Tuning an antibody against a bacterial DUF1902 protein

The starting design was an antibody Fv set against a bacterial DUF1902 domain-containing protein, with its CDR-H3 loop lying across a helix and the edge of a strand. All structures and binding effects here are model predictions, and experiments might show otherwise.

Target: MPARKTIHVKAIWDDEAKVWVAESDDVPGLITEANAWDRLMEKLRVLIPELLEANEILKQAGLPKQF

Starting design: VH: QVQLQESGPGLVKPSETLSLTCTVSGGSISSDETHWGWIRQPPGKGLEWIGSIYSSGRTNYNPSLKSRVTISVDTSKNQFSLKMNSMTAADTAVYYCARAQVFRSRGGAYAYLGAFGYWGQGTLVTVSS VL: QSALTQPPSVSGAPGQRVAISCTGSSANIGAGRLVHWYQQLPRTAPKLLIYGNNKRPSGVPDRFSGSQSGTSASLVITGLQPEDEADYFCQSYDSSLSATVFGTGTKVTVL

In silico complex, binder last:
């Protein structure tokens, strides 16, 4: 991920469904859920860079992807 | 191929409860790689999302309908259902069930894109005395 | 009032280009939410035409394209064909409603 961009993610616990639900205005298409915080974090680590790439956000901003 | 088929009554009396079922074939309803929705369309009008249900059992409903809507899953029959209480003439519409698209990462994580890629053929529900 | 507004109708001759606008707000398209498009032929179920702002499902011709800018999105049909005569709906997610919202719909007429 580029070091200069901060990605904000909201995570809310749904007590009826017993899942964390995560979404972000900074990552188009990011809505996901997991039944444990650690599982959610693992999903986000994988999903965020791939969604940013699929939406061409790094390309549209003119920044090369660096890992 | 995943296919969806709505079933239920075509006529409902005012103040009564609508009960519709969507039967899924060619795929499992309990797959955590997708989610399911109900959408309706009054004759000659636009599309209105009613609600969705996820593999976890989590539901999300249109706020204008939330007080009278319940969506549920019966995994043993590979079906999901819609109940809508207190029907009025304004609820006359074609009712569709649908399967949503997901974004799948290389590691098998998924995100809910919110687009509906598979639709049933729809069933007309008329609310009349 | 709908969260996503479309013109009621647009028209074009065969071979022409038509564009359909989908006007949202800072609570949906302007909040970075994806836009999807559906084609509905007469007396049929909607069919997913564009997802994720600009991606085409398999089988959708490349004369259909989508874009998003600011609080609005656009569906463009180039090389208009008689079979493109249908209703078209945009869809997004509204963060303030925590809900899926559909646009008001646009009838495309091929002259």
């Amino acid at each position: 991920m580029p070091a200069r961009k901060t990605i904000h993610v909201k995570a809310i616990w749904d007590d009826e469904a017993k899942v964390w639900v995560a979404e972000s205005d900074d990552v188009p298409g990011l809505i996901t859920e997991a039944n444990a915080w650690d599982r959610l974090m693992e999903k986000l680590r994988v999903l965020i860079p791939e969604l940013l790439e699929a939406n061409e956000i790094l390309k549209q901003a003119g920044l090369p992807k660096q890992f | 191929q995943v296919q969806l088929q709505e079933s239920g009554p075509g006529l409902v009396k005012p103040s009564e409860t609508l009960s519709l079922t969507c039967t899924v074939s060619g795929g499992s309803i309990s797959s955590d790689e997708t989610h399911w929705g109900w959408i309706r369309q009054p004759p000659g009008k636009g599309l209105e999302w009613i609600g969705s249900i996820y593999s976890s059992g989590r539901t999300n409903y249109n706020p204008s309908l939330k007080s009278r809507v319940t969506i549920s899953v019966d995994t043993s029959k590979n079906q999901f259902s819609l109940k809508m209480n207190s029907m009025t003439a304004a609820d006359t519409a074609v009712y569709y069930c649908a399967r949503a698209q997901v974004f799948r990462s290389r590691g098998g994580a998924y995100a809910y894109l919110g687009a509906f890629g598979y639709w049933g053929q729809g069933t007309l529900v008329t609310v009349s005395s | 009032q709908s969260a996503l507004t479309q013109p009621p109708s647009v028209s074009g001759a065969p071979g022409q280009r038509v564009a359909i606008s989908c006007t949202g707000s800072s609570a949906n398209i302007g909040a970075g939410r994806l836009v999807h498009w559906y084609q509905q032929l007469p007396r049929t179920a909607p069919k997913l035409l564009i997802y994720g702002n600009n991606k085409r499902p398999s089988g959708v011709p490349d004369r259909f394209s989508g874009s998003q800018s600011g609080t609005s999105a656009s569906l463009v049909i180039t090389g208009l064909q008689p079979e493109d005569e249908a209703d078209y709906f945009c869809q997004s997610y509204d963060s303030s409603l925590s809900a899926t919202v559909f646009g008001t719909g646009t009838k495309v007429t091929v002259l």

Heavy and light chain residues carry the prefixes H: and L:, target residues have none, and numbering runs sequentially along each chain.

On the helix, H:F103 lay against L47, E50 and L51, H:A109 and H:A111 also met L47, and H:R106 formed a salt bridge with E50. Along the strand, H:Y110 and H:Y112 hydrogen-bonded to T32 and I31, while H:S56 and H:R58 engaged E33. In the light chain, L:R33 paired with E23 and D25, and L:L34 covered P28 and G29.

When the first mutant made the changes H:V102T/L:R33K, predicted binding went up. Lysine kept arginine's salt bridges to E23 and D25, and neither side chain at H:102 made steady contact with the target. The contacts did not explain the gain, but this mutant became the parent sequence.

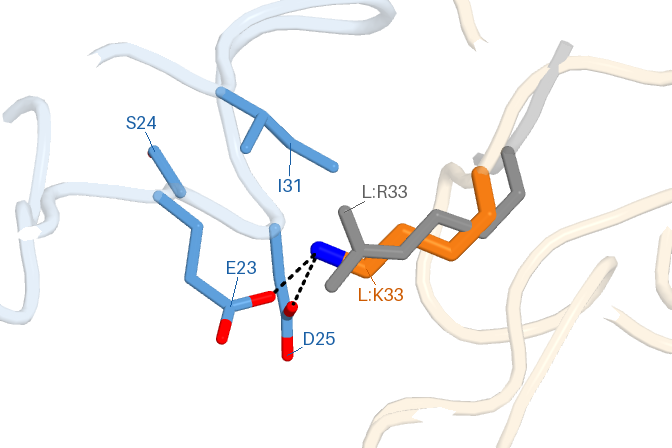
L:R33K near target E23, S24, D25 and I31, with the old side chain gray, the new one orange and target residues blue. The close-ups each come from a single predicted structure, whose polar contacts are dashed; the text follows the consensus of the predictions, so the two can differ.

Following H:R106D, the antibody was predicted to bind far less tightly. Arginine had rested against E50 and hydrogen-bonded to it through the backbone. The mutant had no reliable pose, so the cause was unclear, and the parent sequence was kept.

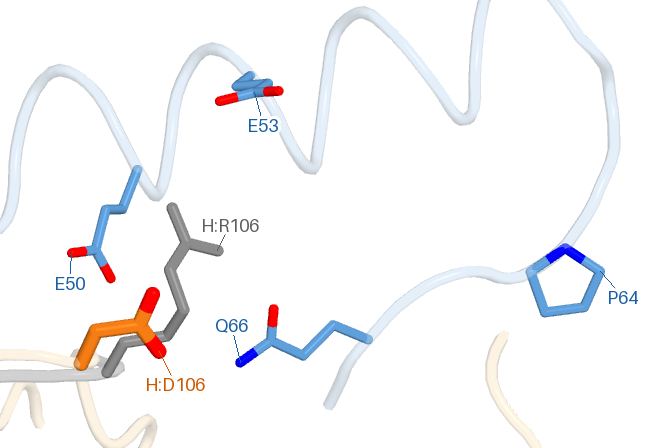
H:R106D with target E50, E53, P64 and Q66.

Introduced into the parent sequence, H:S56D/L:L34F produced a large loss in predicted binding. The mutant could not be placed with confidence. Aspartate may have repelled E33, serine's hydrogen-bond partner, or phenylalanine may have been too bulky for leucine's place over P28 and G29.

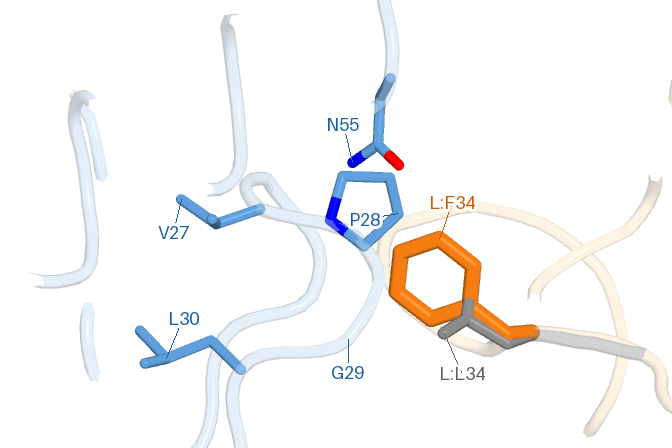
L:L34F laid onto the earlier design's pose, with target V27, P28, G29, L30 and N55.

With H:A111I, modelled binding fell sharply, and no dependable pose emerged. Alanine had put just a methyl group against L47, between residues that hydrogen-bonded to the target strand. A larger, branched side chain probably could not fit without displacing the loop.

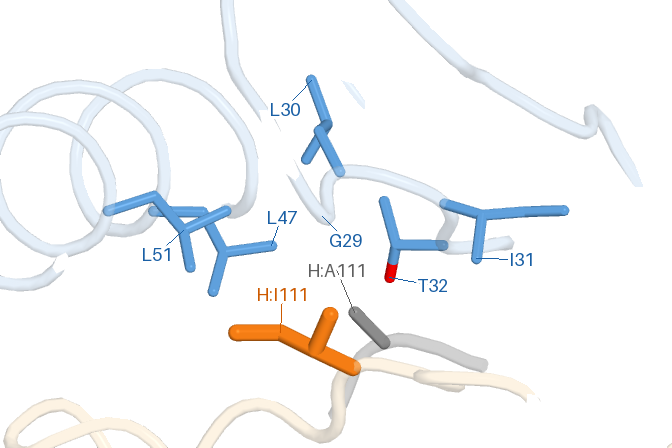
H:A111I among target G29, L30, I31, T32, L47 and L51.

After H:F103W/L:Y93F, the antibody was expected to bind less tightly. Tryptophan reached the same helix residues as phenylalanine, so its larger ring found no new partner. L:F93 gave up tyrosine's contact with I31 and only grazed E23, and L:K55 lost a hydrogen bond to the A54 backbone. Either change could have been responsible.

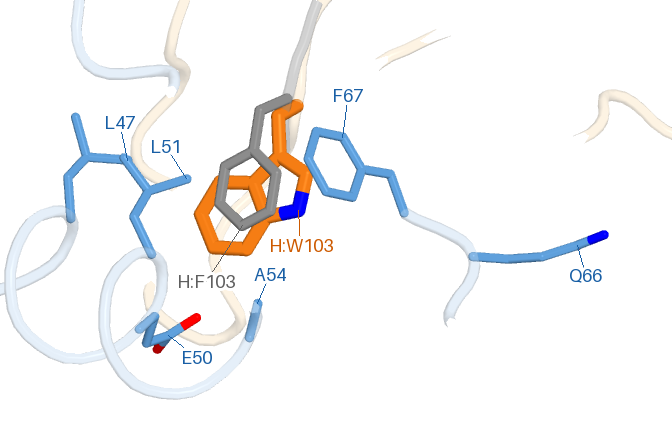
H:F103W with target L47, E50, L51, A54, Q66 and F67.

Placed in the parent sequence, H:L113F produced a loss in predicted binding. Leucine had only brushed G29, and phenylalanine made no steady contact at all. So small a difference hardly explained the result, though the ring may have disturbed the loop's own packing.

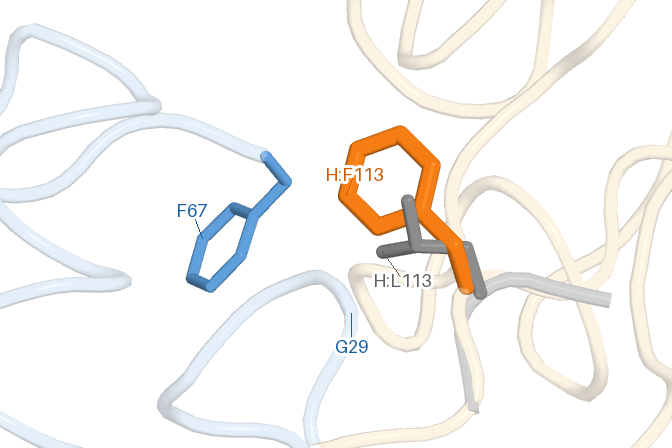
H:L113F near target G29 and F67.

When H:R106N/L:Y51W was made, computed binding went down. Asparagine kept arginine's packing and backbone hydrogen bond with E50, and the framework tryptophan reached F67, which tyrosine had not steadily touched. However, the bond from L:K55 to A54 disappeared, and the added aromatic contact evidently did not offset the pair's costs.

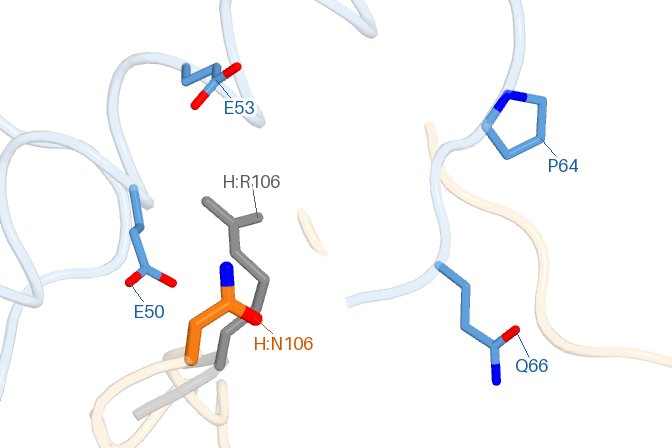
H:R106N with target E50, E53, P64 and Q66.

Following L:Y93R, the antibody was predicted to bind more tightly. Arginine's long side chain preserved tyrosine's contact with I31 and also reached E23 to form a salt bridge. Elsewhere, H:F103 extended to A54, and L:K33 gained a hydrogen bond to the S24 backbone. Arginine seemed to suit a spot where a hydrophobic side chain neighboured an acidic one, and this mutant became the parent sequence.

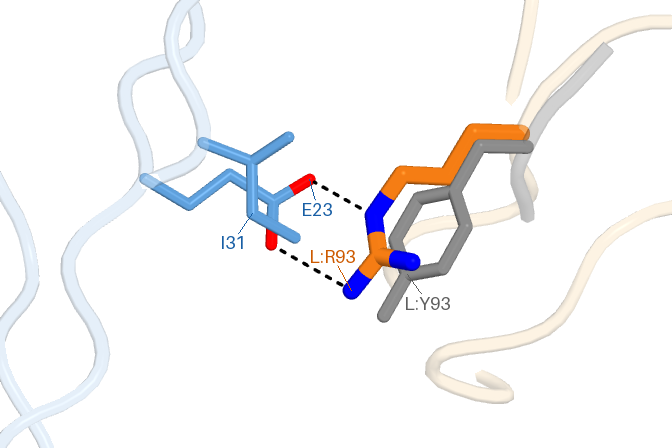
L:Y93R beside target E23 and I31.

Added to that sequence, H:R106D/H:G117D produced a gain in predicted binding. Aspartate at H:106 kept the backbone hydrogen bond to E50 and exchanged the salt bridge that arginine made there for one with K65, despite sitting close to E50's like charge. H:117 made no steady contact before or after. H:F103, H:L113 and L:Y51 all gathered against F67, while the A54 contacts of H:F103 and L:K55 were lost.

Both changes were carried forward. Since H:R106D alone had fared so poorly earlier, its effect apparently depended on context, whether H:G117D, L:Y93R or both.

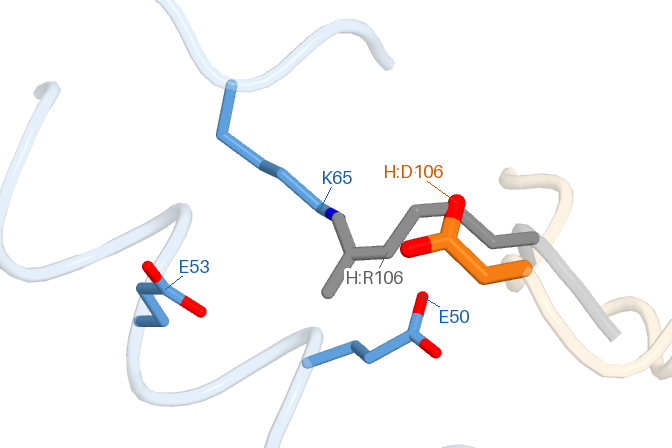
H:R106D with target E50, E53 and K65.

With H:H35Y/H:A100G/L:P57A, modelled binding rose. None of these positions steadily touched the target in either version, but H:F103 regained A54. The effect was presumably indirect, perhaps through loop shape, and could not be assigned to any one change. This mutant became the parent sequence.

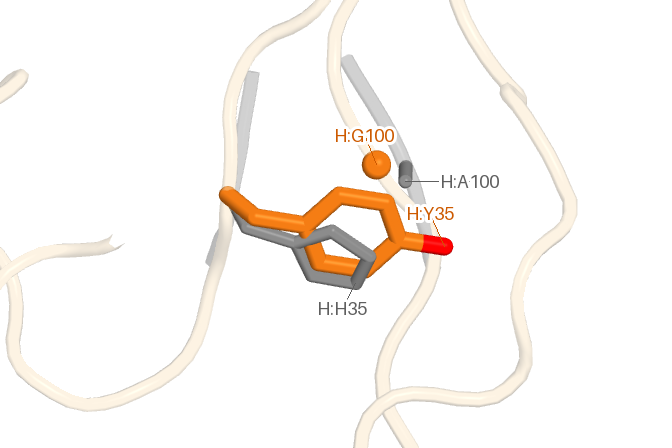
H:H35Y/H:A100G, with no target residue close enough to be drawn.

After H:R58W/L:L34I, the antibody was expected to bind much less tightly. Tryptophan still met D14 and V21 and picked up I31, but lost A17 and the salt bridge to E33. Isoleucine covered P28 and G29 as leucine had. Some new contacts appeared elsewhere, including a hydrogen bond from L:S95 to D25, yet H:F103 left A54 and K65, and H:R104 lost its backbone bond to K65. Removing the positive charge beside E33 was a plausible cause, though it was not tested alone.

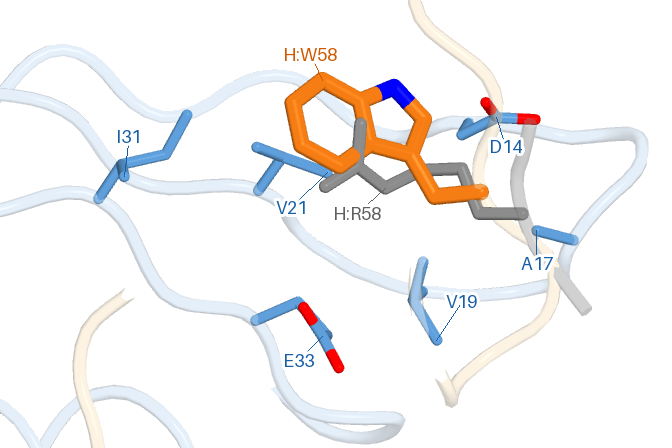
H:R58W with target D14, A17, V19, V21, I31 and E33.

Introduced into the parent sequence, H:S105R/H:Y112W produced a loss in predicted binding. Arginine formed a salt bridge with E50, which serine had only skimmed, and tryptophan retained tyrosine's strand contacts. Despite further gains at E33, K43 and V46, H:F103 and H:R104 let go of K65, and H:D106 lost its backbone bond to E50. The new contacts seemed to come at the expense of the loop's existing hold.

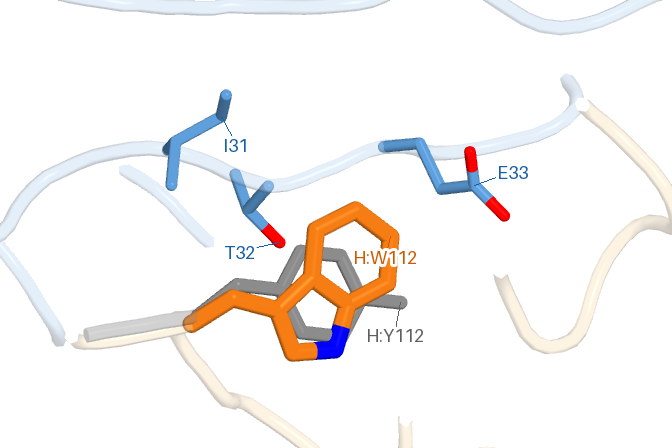
H:Y112W against target I31, T32 and E33.

When H:F103Y/H:G107V was made, computed binding stayed about the same. Tyrosine hydrogen-bonded to E50 and kept L47, L51 and F67, but dropped A54 and K65. Valine settled against V46, which glycine had scarcely reached. H:S105 also bonded to E50, while the backbone bonds of H:R104 and H:D106 were lost. Gains and losses apparently cancelled, and the parent sequence was retained.

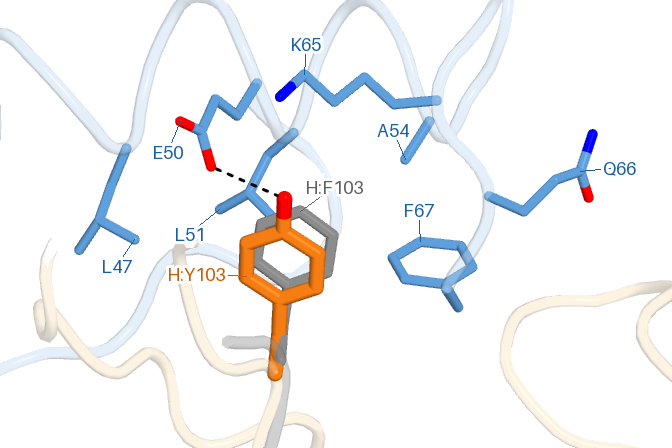
H:F103Y with target L47, E50, L51, A54, K65, Q66 and F67.

Following H:F103L/H:A111D, the antibody was predicted to bind far less tightly, with no trustworthy pose. Leucine removed the ring that had spanned the helix and F67, and aspartate replaced the methyl group against L47 with a charge. Either could have hurt, though the result fitted the idea that H:111 had little room to spare.

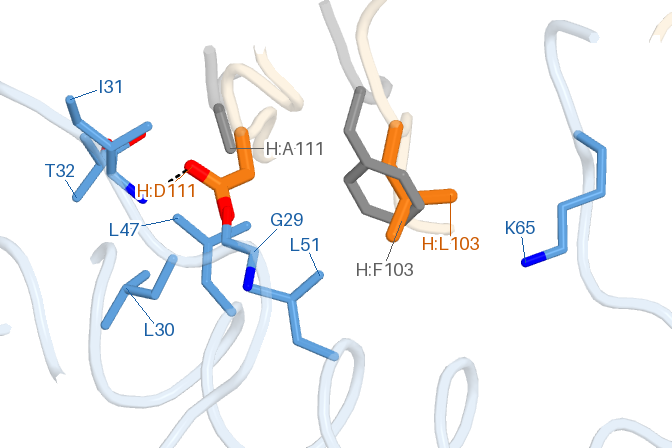
H:F103L/H:A111D with target G29, L30, I31, T32, L47, L51 and K65.

Placed in the parent sequence, H:F103V/L:A31D/L:G32I produced a large loss in predicted binding and left the pose uncertain. Valine was probably too short to cover phenylalanine's patch. The light chain changes put an acid where alanine had grazed D25, and bulk where glycine had lain near D25 and P28. These effects could not be separated.

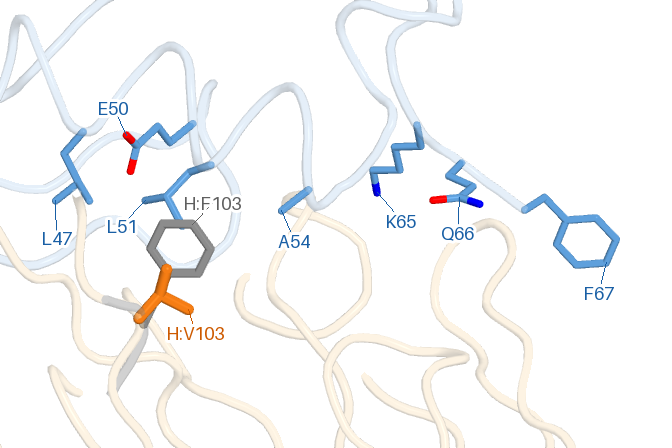
H:F103V with target L47, E50, L51, A54, K65, Q66 and F67.

The best design overall carried H:H35Y/H:A100G/H:V102T/H:R106D/H:G117D and L:R33K/L:P57A/L:Y93R. It was predicted to bind far better than the starting design, with a confidently modelled interface.

Final design: VH: QVQLQESGPGLVKPSETLSLTCTVSGGSISSDETYWGWIRQPPGKGLEWIGSIYSSGRTNYNPSLKSRVTISVDTSKNQFSLKMNSMTAADTAVYYCARGQTFRSDGGAYAYLGAFDYWGQGTLVTVSS VL: QSALTQPPSVSGAPGQRVAISCTGSSANIGAGKLVHWYQQLPRTAPKLLIYGNNKRASGVPDRFSGSQSGTSASLVITGLQPEDEADYFCQSRDSSLSATVFGTGTKVTVL

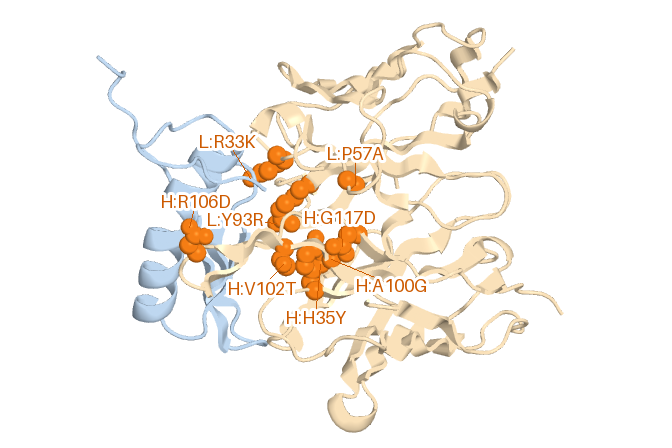
The whole final complex, with the target pale blue, the antibody pale orange and side chains that differ from the start as orange spheres.

The predictions favored a CDR-H3 that held the helix and strand together. That meant phenylalanine, or perhaps tyrosine, at H:103 against L47, L51 and F67, a small alanine at H:111, and leucine at H:113. H:Y110 and H:Y112 supplied hydrogen bonds along the strand, while H:R104 and H:D106 held K65 and E50, although that aspartate was favored only in the later background.

Around this core, the models favored positive side chains facing the target's acids: H:R58 at E33 alongside H:S56, L:K33 at E23 and D25, and L:R93 bridging I31 and E23. They disfavored extra bulk at H:111 and H:113. With less certainty, because the changes came in groups, they also disfavored shrinking or greatly enlarging H:103, replacing L:L34, removing the charge at H:58, and adding acids beside E33 or D25.